Designing a nanobody against 3-dehydroquinate dehydratase

The target, a bacterial 3-dehydroquinate dehydratase: MSLTVTVLNGPNLNRLGKRQPDVYGSTTLVDVEDMIRREADELGVELQFFQSNHEGELIDAVHAAADAGHAVIINPGGFTHTSVALRDALAEIHDGAGFVEVHISNVHAREAFRHHSFLSPIALGVIAGLGTYGYVAALRYLATIAHPSA

The starting nanobody, numbered sequentially along its chain: QVQLVESGGGLVQAGGSLRLSCAASGNIPSFYRMGWYRQTPGSQRELVATILITGSSSAGNTNYVDSVKGRFTISGDNAKNTVYLQMSSLKPEDTAVYYCNLKNLFTSRGGSDEYWGQGTQVTVSS

Backbone model:
Amino acid sequence: MSLTVTVLNGPNLNRLGKRQPDVYGSTTLVDVEDMIRREADELGVELQFFQSNHEGELIDAVHAAADAGHAVIINPGGFTHTSVALRDALAEIHDGAGFVEVHISNVHAREAFRHHSFLSPIALGVIAGLGTYGYVAALRYLATIAHPSA
Amino acid sequence: QVQLVESGGGLVQAGGSLRLSCAASGNIPSFYRMGWYRQTPGSQRELVATILITGSSSAGNTNYVDSVKGRFTISGDNAKNTVYLQMSSLKPEDTAVYYCNLKNLFTSRGGSDEYWGQGTQVTVSS
Repeated sequence: MSLTVTVLNGPNLNRLGKRQPDVYGSTTLVDVEDMIRREADELGVELQFFQSNHEGELIDAVHAAADAGHAVIINPGGFTHTSVALRDALAEIHDGAGFVEVHISNVHAREAFRHHSFLSPIALGVIAGLGTYGYVAALRYLATIAHPSA
Repeated sequence: QVQLVESGGGLVQAGGSLRLSCAASGNIPSFYRMGWYRQTPGSQRELVATILITGSSSAGNTNYVDSVKGRFTISGDNAKNTVYLQMSSLKPEDTAVYYCNLKNLFTSRGGSDEYWGQGTQVTVSS
């Protein structure tokens, strides 16, 4: 049975590549998806992607991933710091295949309100400040724990 | 790869009721939106109602155009991959061809897939 990973991106990540290039670089969300697809192909991992600026849509996507038994990579955007509701939805992923929380920027080096995550206590791990490589690192980790002898 | 089959259209008197059905078959996605649109001659296709479907469970998240709120109800039977539009208190201005739509909300290789039915005529006589 092959591993399927659902990659979720929260608010404003549809603007990646144009917004604050000094903080996030010039790489677009499409560029990130293409990069992860190449890595997933090498690892034999199936991918699904969803991005939304709407909390409810992200919650619904999390539920769909949970029902399908998918592992999750999530960059929650600003909902990292505000959403108990998204955390509660991710509890079903935590109880299943698990999720990795990713941040492109080093949130700990930014405004104080970015230093706390509602999601991190139930994540498998948090990758912050490694740019878009954080998505690749998360994917490789999930592939590793799905196939421990590999 | 997804086929949509509509049924339940027809002729009804003003004030009456109809129930439209749309059955989906083929490679049904795990996270998708189904809905009903309608079109009169010379007009663009108008959204009527949508329902979000997450896996085998009905999500229940519905949306309606203002002109049908309180009169139309969209519902789903996820076991049958079917959505229904219960239309009540029908008015002559509800006369249109009604189209079923399905949109896959997850992407895998770019872009999401969107599918349409053939349409079913609803005619409301005065």

All structures and changes in binding described here are computational predictions, and none was observed in an experiment.

The first trial made the mutation Arg33→Tyr in CDR1, and the result was expected to be a weaker binder. The nanobody's Arg33 had only grazed the target's Glu57, yet with tyrosine there the complex could not be modelled reliably. A positive charge near that acidic residue may have been useful, but so faint a contact does not settle the cause. The starting design remained the parent, the best design so far and the base for further mutations.

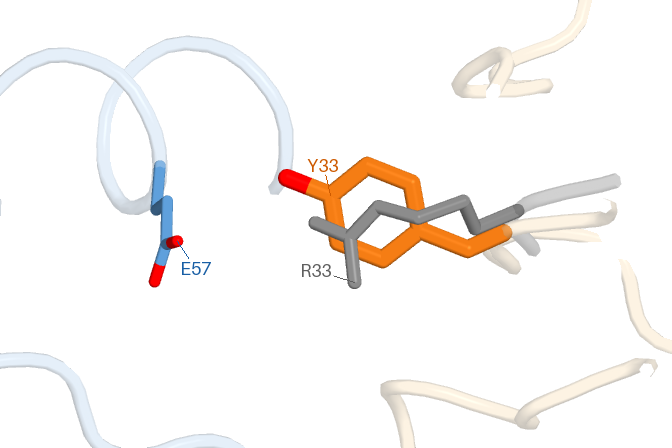
Arg33→Tyr near the target's Glu57, with the old side chain in gray, the new one in orange and target residues in blue. The close-ups each come from a single predicted structure, whose polar contacts are dashed; the text counts only contacts that most of the models share.

Trial 2 combined Pro29→Gly/Tyr32→Lys in CDR1 with Leu105→Phe/Ser112→Gly in CDR3. The modelled interface deteriorated sharply, leaving no dependable binding geometry. Of the four original residues, only Leu105 had reached the target, brushing its Phe49 and Phe50. A larger ring might have crowded that spot, and two new glycines might have loosened the loops, but these effects could not be separated.

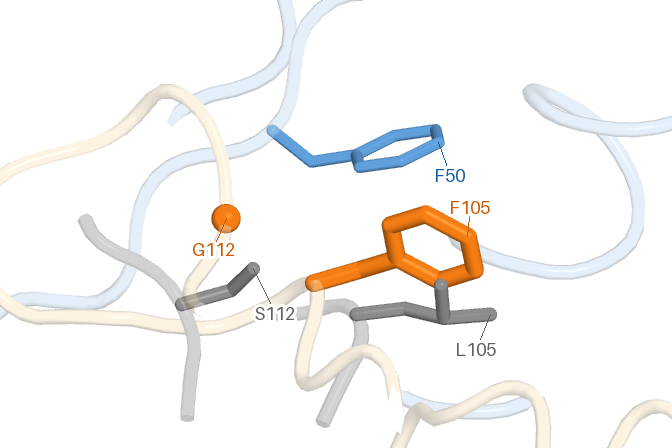
Leu105→Phe and Ser112→Gly, shown with the target's Phe50.

Ile53→Thr/Thr54→Ser/Ser58→Gly in CDR2, together with Ser108→Pro in CDR3, gave a design expected to bind more weakly in trial 3. Nanobody positions 53 and 58 had no lasting contact before or after, and Pro108 kept the backbone hydrogen bond that serine had made to the target's Arg37. The visible difference lay at position 54, where threonine had rested against the target's Ala64 and serine no longer did. Losing a methyl group there plausibly contributed, although the trial did not isolate it.

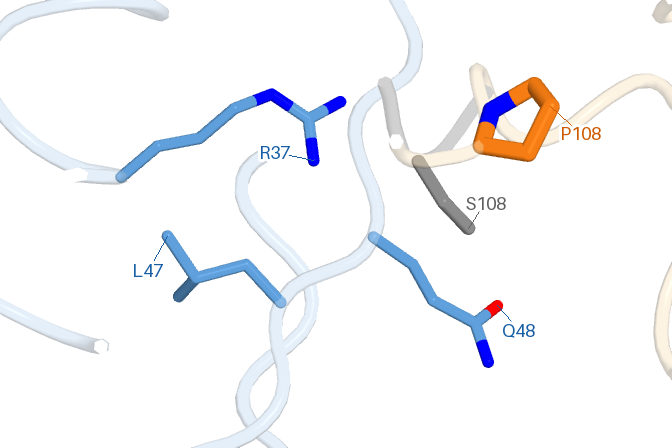
Ser108→Pro beside the target's Arg37, Leu47 and Gln48.

Trial 4 introduced Phe31→Tyr/Thr54→Ile/Phe106→Tyr/Gly110→Pro across all three CDRs, and the variant was expected to be a much weaker binder. Its position on the target was uncertain. In the parent, Phe31 lay against the target's Phe50, Asp60, Ala61 and Ala64, while Phe106 covered the target's Thr6, Gln48, Phe50, Ala61 and Ala64. The two rings thus shared a largely nonpolar patch where a strand meets a helix, and added hydroxyls might have lacked room or partners there. The mutations at Thr54, on the target's Ala64, and Gly110, just within reach of its Arg37, could also have mattered.

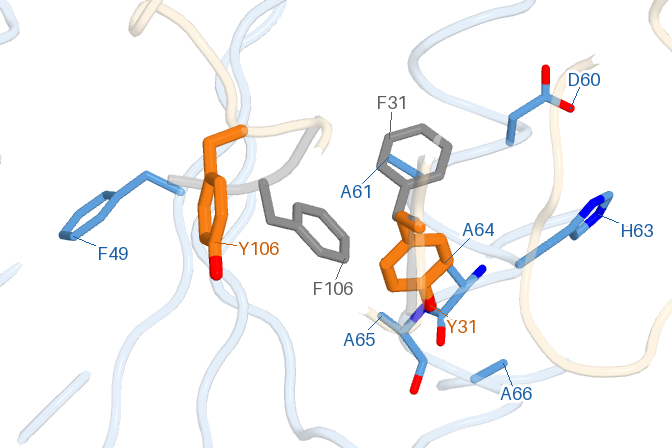
Phe31→Tyr and Phe106→Tyr, with the variant laid onto the parent's pose, near the target's Phe49, Asp60, Ala61 and His63 to Ala66.

With Thr54→Ile alone, in trial 5, the modelled interface improved. Threonine had met only the target's Ala64, whereas isoleucine spread over Asp60, His63 and Ala64 on the same helix. The nanobody's Ser56 also gained a backbone hydrogen bond to the target's Asp67, while its Leu52 lost contact with the target's Asp60. Isoleucine keeps threonine's branched shape but is longer and wholly nonpolar, so it probably covered the helix better. This also suggested that the setback in trial 4 came from the other mutations. The Ile54 design became the parent.

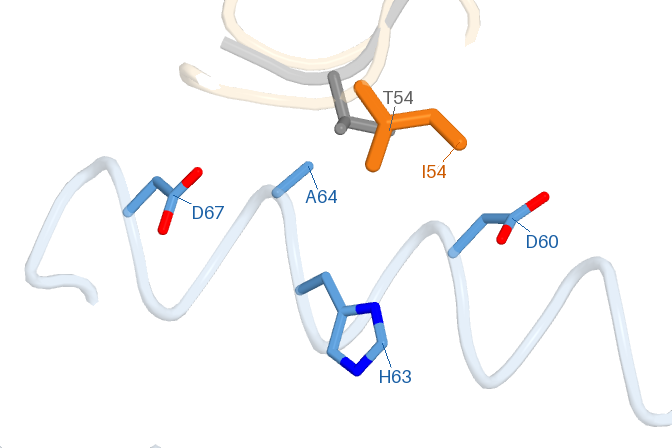
Thr54→Ile against the target's Asp60, His63, Ala64 and Asp67.

Trial 6 tested Pro29→Gly in CDR1, which left the modelled interface about as good as before. Neither residue held a contact with the target, although the neighbouring Ser30 picked up a hydrogen bond to the backbone of the target's Ala64. Proline's rigidity appeared dispensable here, making this mutation an unlikely sole cause of the result in trial 2. The parent was retained.

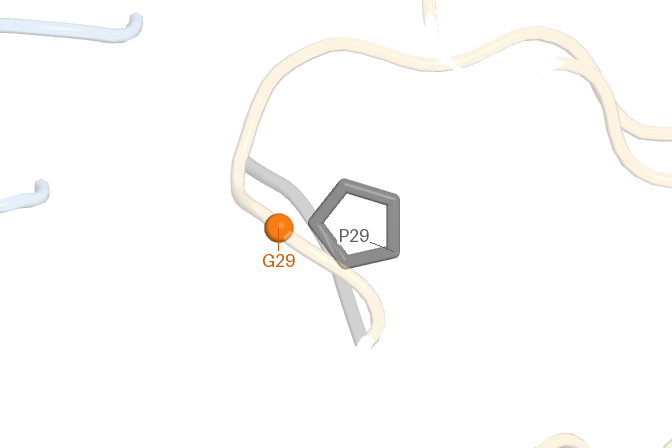
Pro29→Gly, with no target residue close enough to be drawn.

Phe106→Leu in CDR3 was the only mutation in trial 7, and a far weaker binder was expected. The model could no longer place the nanobody with any certainty. Phenylalanine had bridged the target's strand residues Thr6, Gln48 and Phe50 and its helical Ala61 and Ala64. Leucine is also hydrophobic, but it is smaller and not flat, so the site seemed to need the ring's size and shape as well.

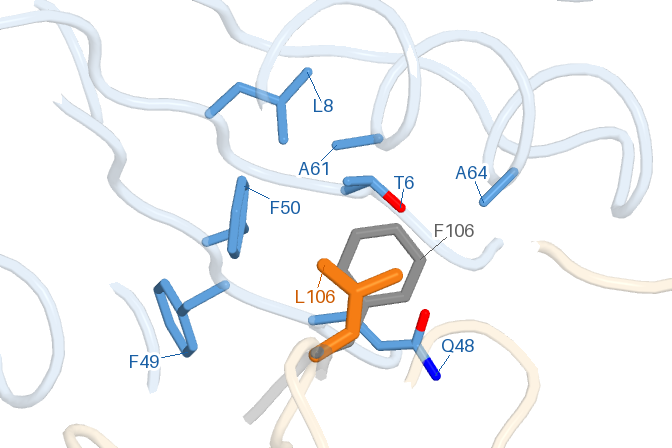
Phe106→Leu among the target's Thr6, Leu8, Gln48, Phe49, Phe50, Ala61 and Ala64.

In trial 8, Ser30→Ala/Leu105→Asn/Phe106→Tyr/Ser108→Gln made the modelled interface deteriorate severely, and no trustworthy arrangement emerged. In the parent, Ser30 sat against the target's Ala64, Leu105 skimmed its Phe49 and Phe50, and Ser108 lightly touched its Arg37 and Leu47. Phe106 had much the broadest contact of the four, which made its replacement the leading suspect. However, tyrosine at that position had again come with other mutations.

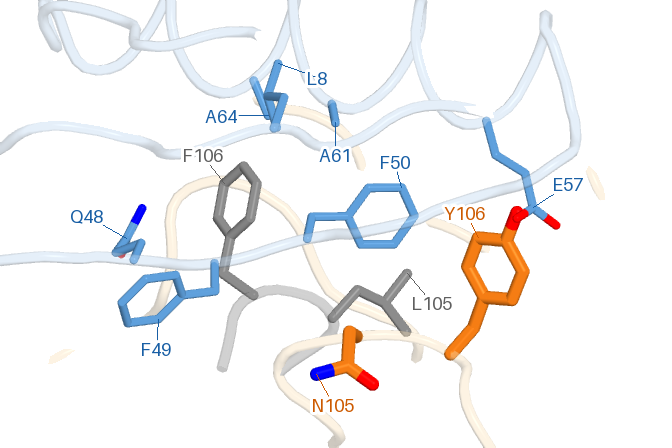
Phe106→Tyr and Leu105→Asn, with the variant laid onto the parent's pose, near target residues including Gln48, Phe49, Phe50, Ala61 and Ala64.

Trial 9 reversed a charge in CDR3 with Lys103→Glu. This design was expected to be a considerably weaker binder. Neither lysine nor glutamate made steady contact with the target, but over in CDR2, Ser56 lost both its backbone and side-chain hydrogen bonds to the target's Asp67. The effect was presumably indirect: a negative charge might have disturbed the loops or been repelled by the acidic target surface.

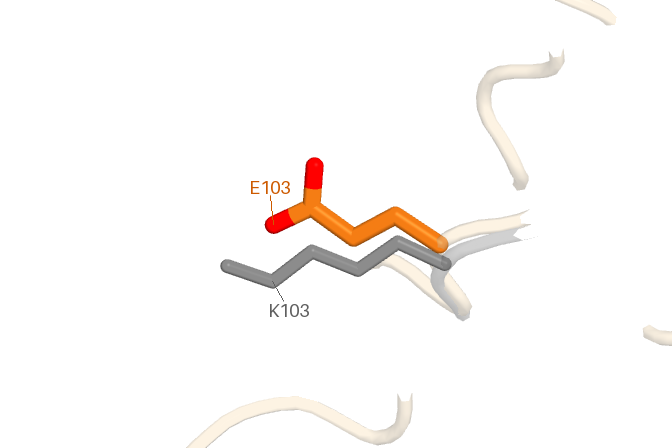
Lys103→Glu, with no target residue near enough to be shown.

The modelled interface deteriorated greatly with Ser30→Ile, the CDR1 mutation of trial 10. Isoleucine kept serine's contact with the target's Ala64 and reached its Ala68 too, while the nanobody's Ser56 lost a hydrogen bond to the target's Asp67. The bulkier side chain may have nudged the nanobody out of register with the helix. Touching more of the target did not in itself make a better design.

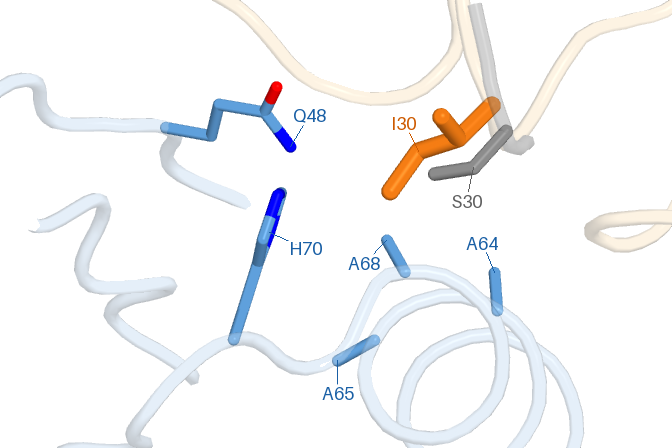
Ser30→Ile near the target's Gln48, Ala64, Ala65, Ala68 and His70.

Trial 11 took Phe31→Tyr on its own, and the variant was expected to be a much weaker binder. Tyrosine lay against the same target residues as phenylalanine had, Phe50, Asp60, Ala61 and Ala64, so the contacts did not explain the loss. One possibility was that the hydroxyl gave up its water without finding a good partner. This mutation might have been enough to account for trial 4.

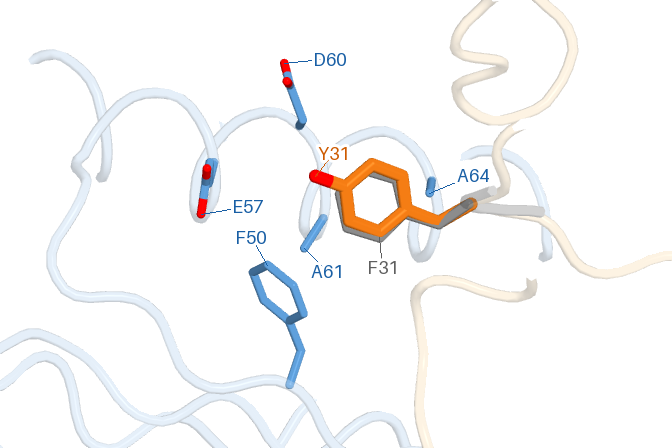
Phe31→Tyr beside the target's Phe50, Glu57, Asp60, Ala61 and Ala64.

Phe31→Leu/Ile54→Tyr/Thr107→His/Arg109→Tyr followed in trial 12. The modelled interface deteriorated drastically, and the binding mode could not be resolved. All four positions had been in contact, with Phe31 and Ile54 lying along the target helix that carries Asp60 and Ala64. In CDR3, Thr107 had bonded to the backbone of the target's Phe49 through both its own backbone and its hydroxyl, and Arg109 had leaned on the target's Arg37 and formed a salt bridge with its Asp41. Tyrosine could not supply that charge, but no single mutation could be blamed.

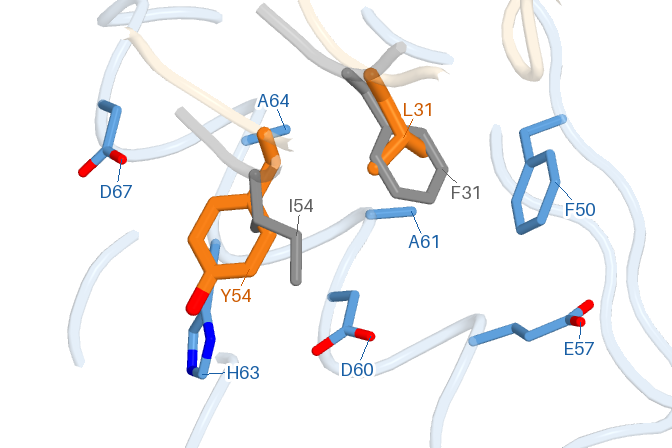
Phe31→Leu and Ile54→Tyr with the target's Phe50, Glu57, Asp60, Ala61, His63, Ala64 and Asp67.

Trial 13 made Tyr32→Lys/Gly55→Ser/Thr107→Lys/Gly111→Arg, and the result was expected to be a stronger binder. In CDR2, Gly55 had only brushed the target's Ala64 and Asp67, whereas Ser55 nestled against Asp67 and hydrogen-bonded to it. The nanobody's Ser56 gave up its bonds to that aspartate, and its Leu52 regained contact with the target's Asp60.

In CDR3, Lys107 lacked threonine's hydroxyl bond but kept the backbone-to-backbone hydrogen bond with the target's Phe49. Its long side chain lay along the target's Phe49 and Glu33 and formed a salt bridge with the glutamate, despite the like charge of the target's Arg37 nearby. The nanobody's positions 32 and 111 made no steady contact before or after. Ser55 and Lys107 therefore offered the clearest explanations, though neither was introduced alone. All four mutations were carried into the new parent.

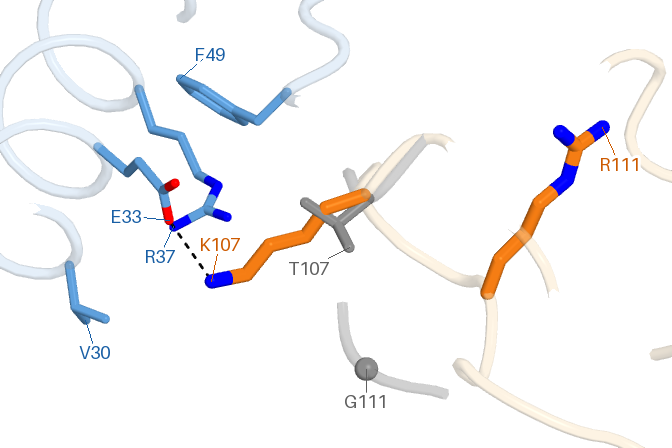
Thr107→Lys and Gly111→Arg, shown with the target's Val30, Glu33, Arg37 and Phe49.

For Phe31→Asn/Ser55→Val/Phe106→Met/Lys107→Ser, in trial 14, the expectation was a far weaker binder, with no reliable placement on the target. Both rings that had covered the target's Phe50, Ala61 and Ala64 were gone. Valine also lacked the hydroxyl that had bonded to the target's Asp67, and serine lacked the charge that had paired with its Glu33. Any of these losses could have contributed.

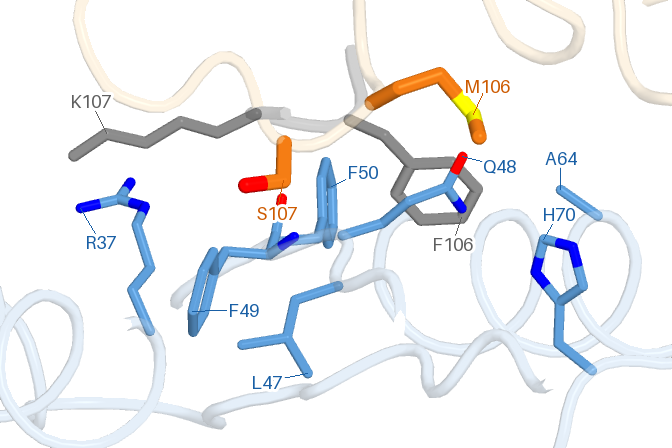
Phe106→Met and Lys107→Ser, with the variant laid onto the parent's pose, near the target's Arg37, Leu47 to Phe50, Ala64 and His70.

Trial 15 made the CDR2 mutation Ser55→Asn, and the modelled interface deteriorated substantially. Serine's hydrogen bond and close fit to the target's Asp67 gave way to glancing contacts with its His63, Ala64 and Asp67. Asparagine can also donate hydrogen bonds, but its larger amide apparently did not suit the spacing. The parent was kept.

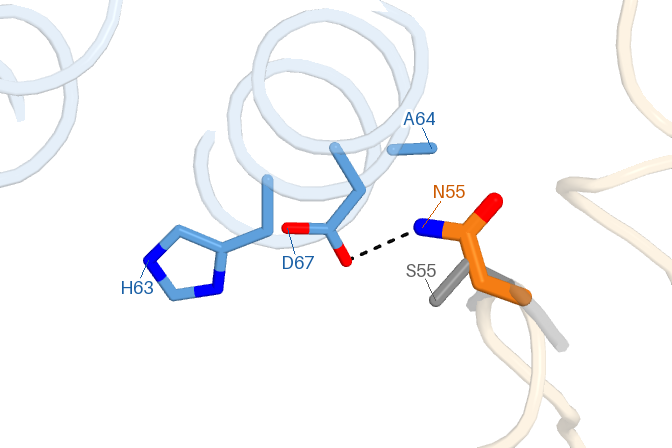
Ser55→Asn beside the target's His63, Ala64 and Asp67.

The best design was therefore that of trial 13, carrying Tyr32→Lys/Thr54→Ile/Gly55→Ser/Thr107→Lys/Gly111→Arg. It was expected to be a much stronger binder than the starting nanobody, and its interface was modelled with confidence.

Its sequence: QVQLVESGGGLVQAGGSLRLSCAASGNIPSFKRMGWYRQTPGSQRELVATILIISSSSAGNTNYVDSVKGRFTISGDNAKNTVYLQMSSLKPEDTAVYYCNLKNLFKSRGRSDEYWGQGTQVTVSS

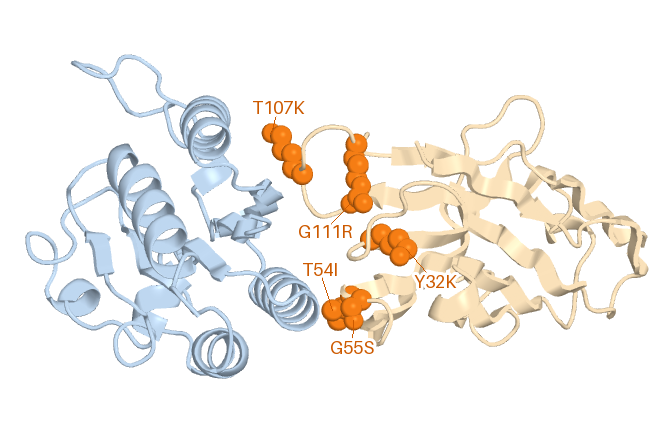
The whole final complex, with the target in pale blue, the nanobody in pale orange and side chains that differ from the start as orange spheres.

Overall, the predictions favored phenylalanine at nanobody positions 31 and 106, covering the target's Phe50, Ala61 and Ala64. Along the same target helix they favored a branched nonpolar isoleucine at nanobody position 54, beside Leu52, and a small hydrogen-bonding serine at 55, facing the target's Asp67. In CDR3, the best design paired Lys107 with the target's Glu33 and Arg109 with its Asp41, while keeping the backbone bond from position 107 to the target's Phe49. Support for those two charges was less direct, since neither was varied alone.

The predictions disfavored tyrosine at nanobody position 31, leucine at 106, asparagine at 55 and the bulk of isoleucine at 30. They also favored leaving the nanobody's Arg33 and Lys103 in place, even though these positive residues made little or no direct contact with the target.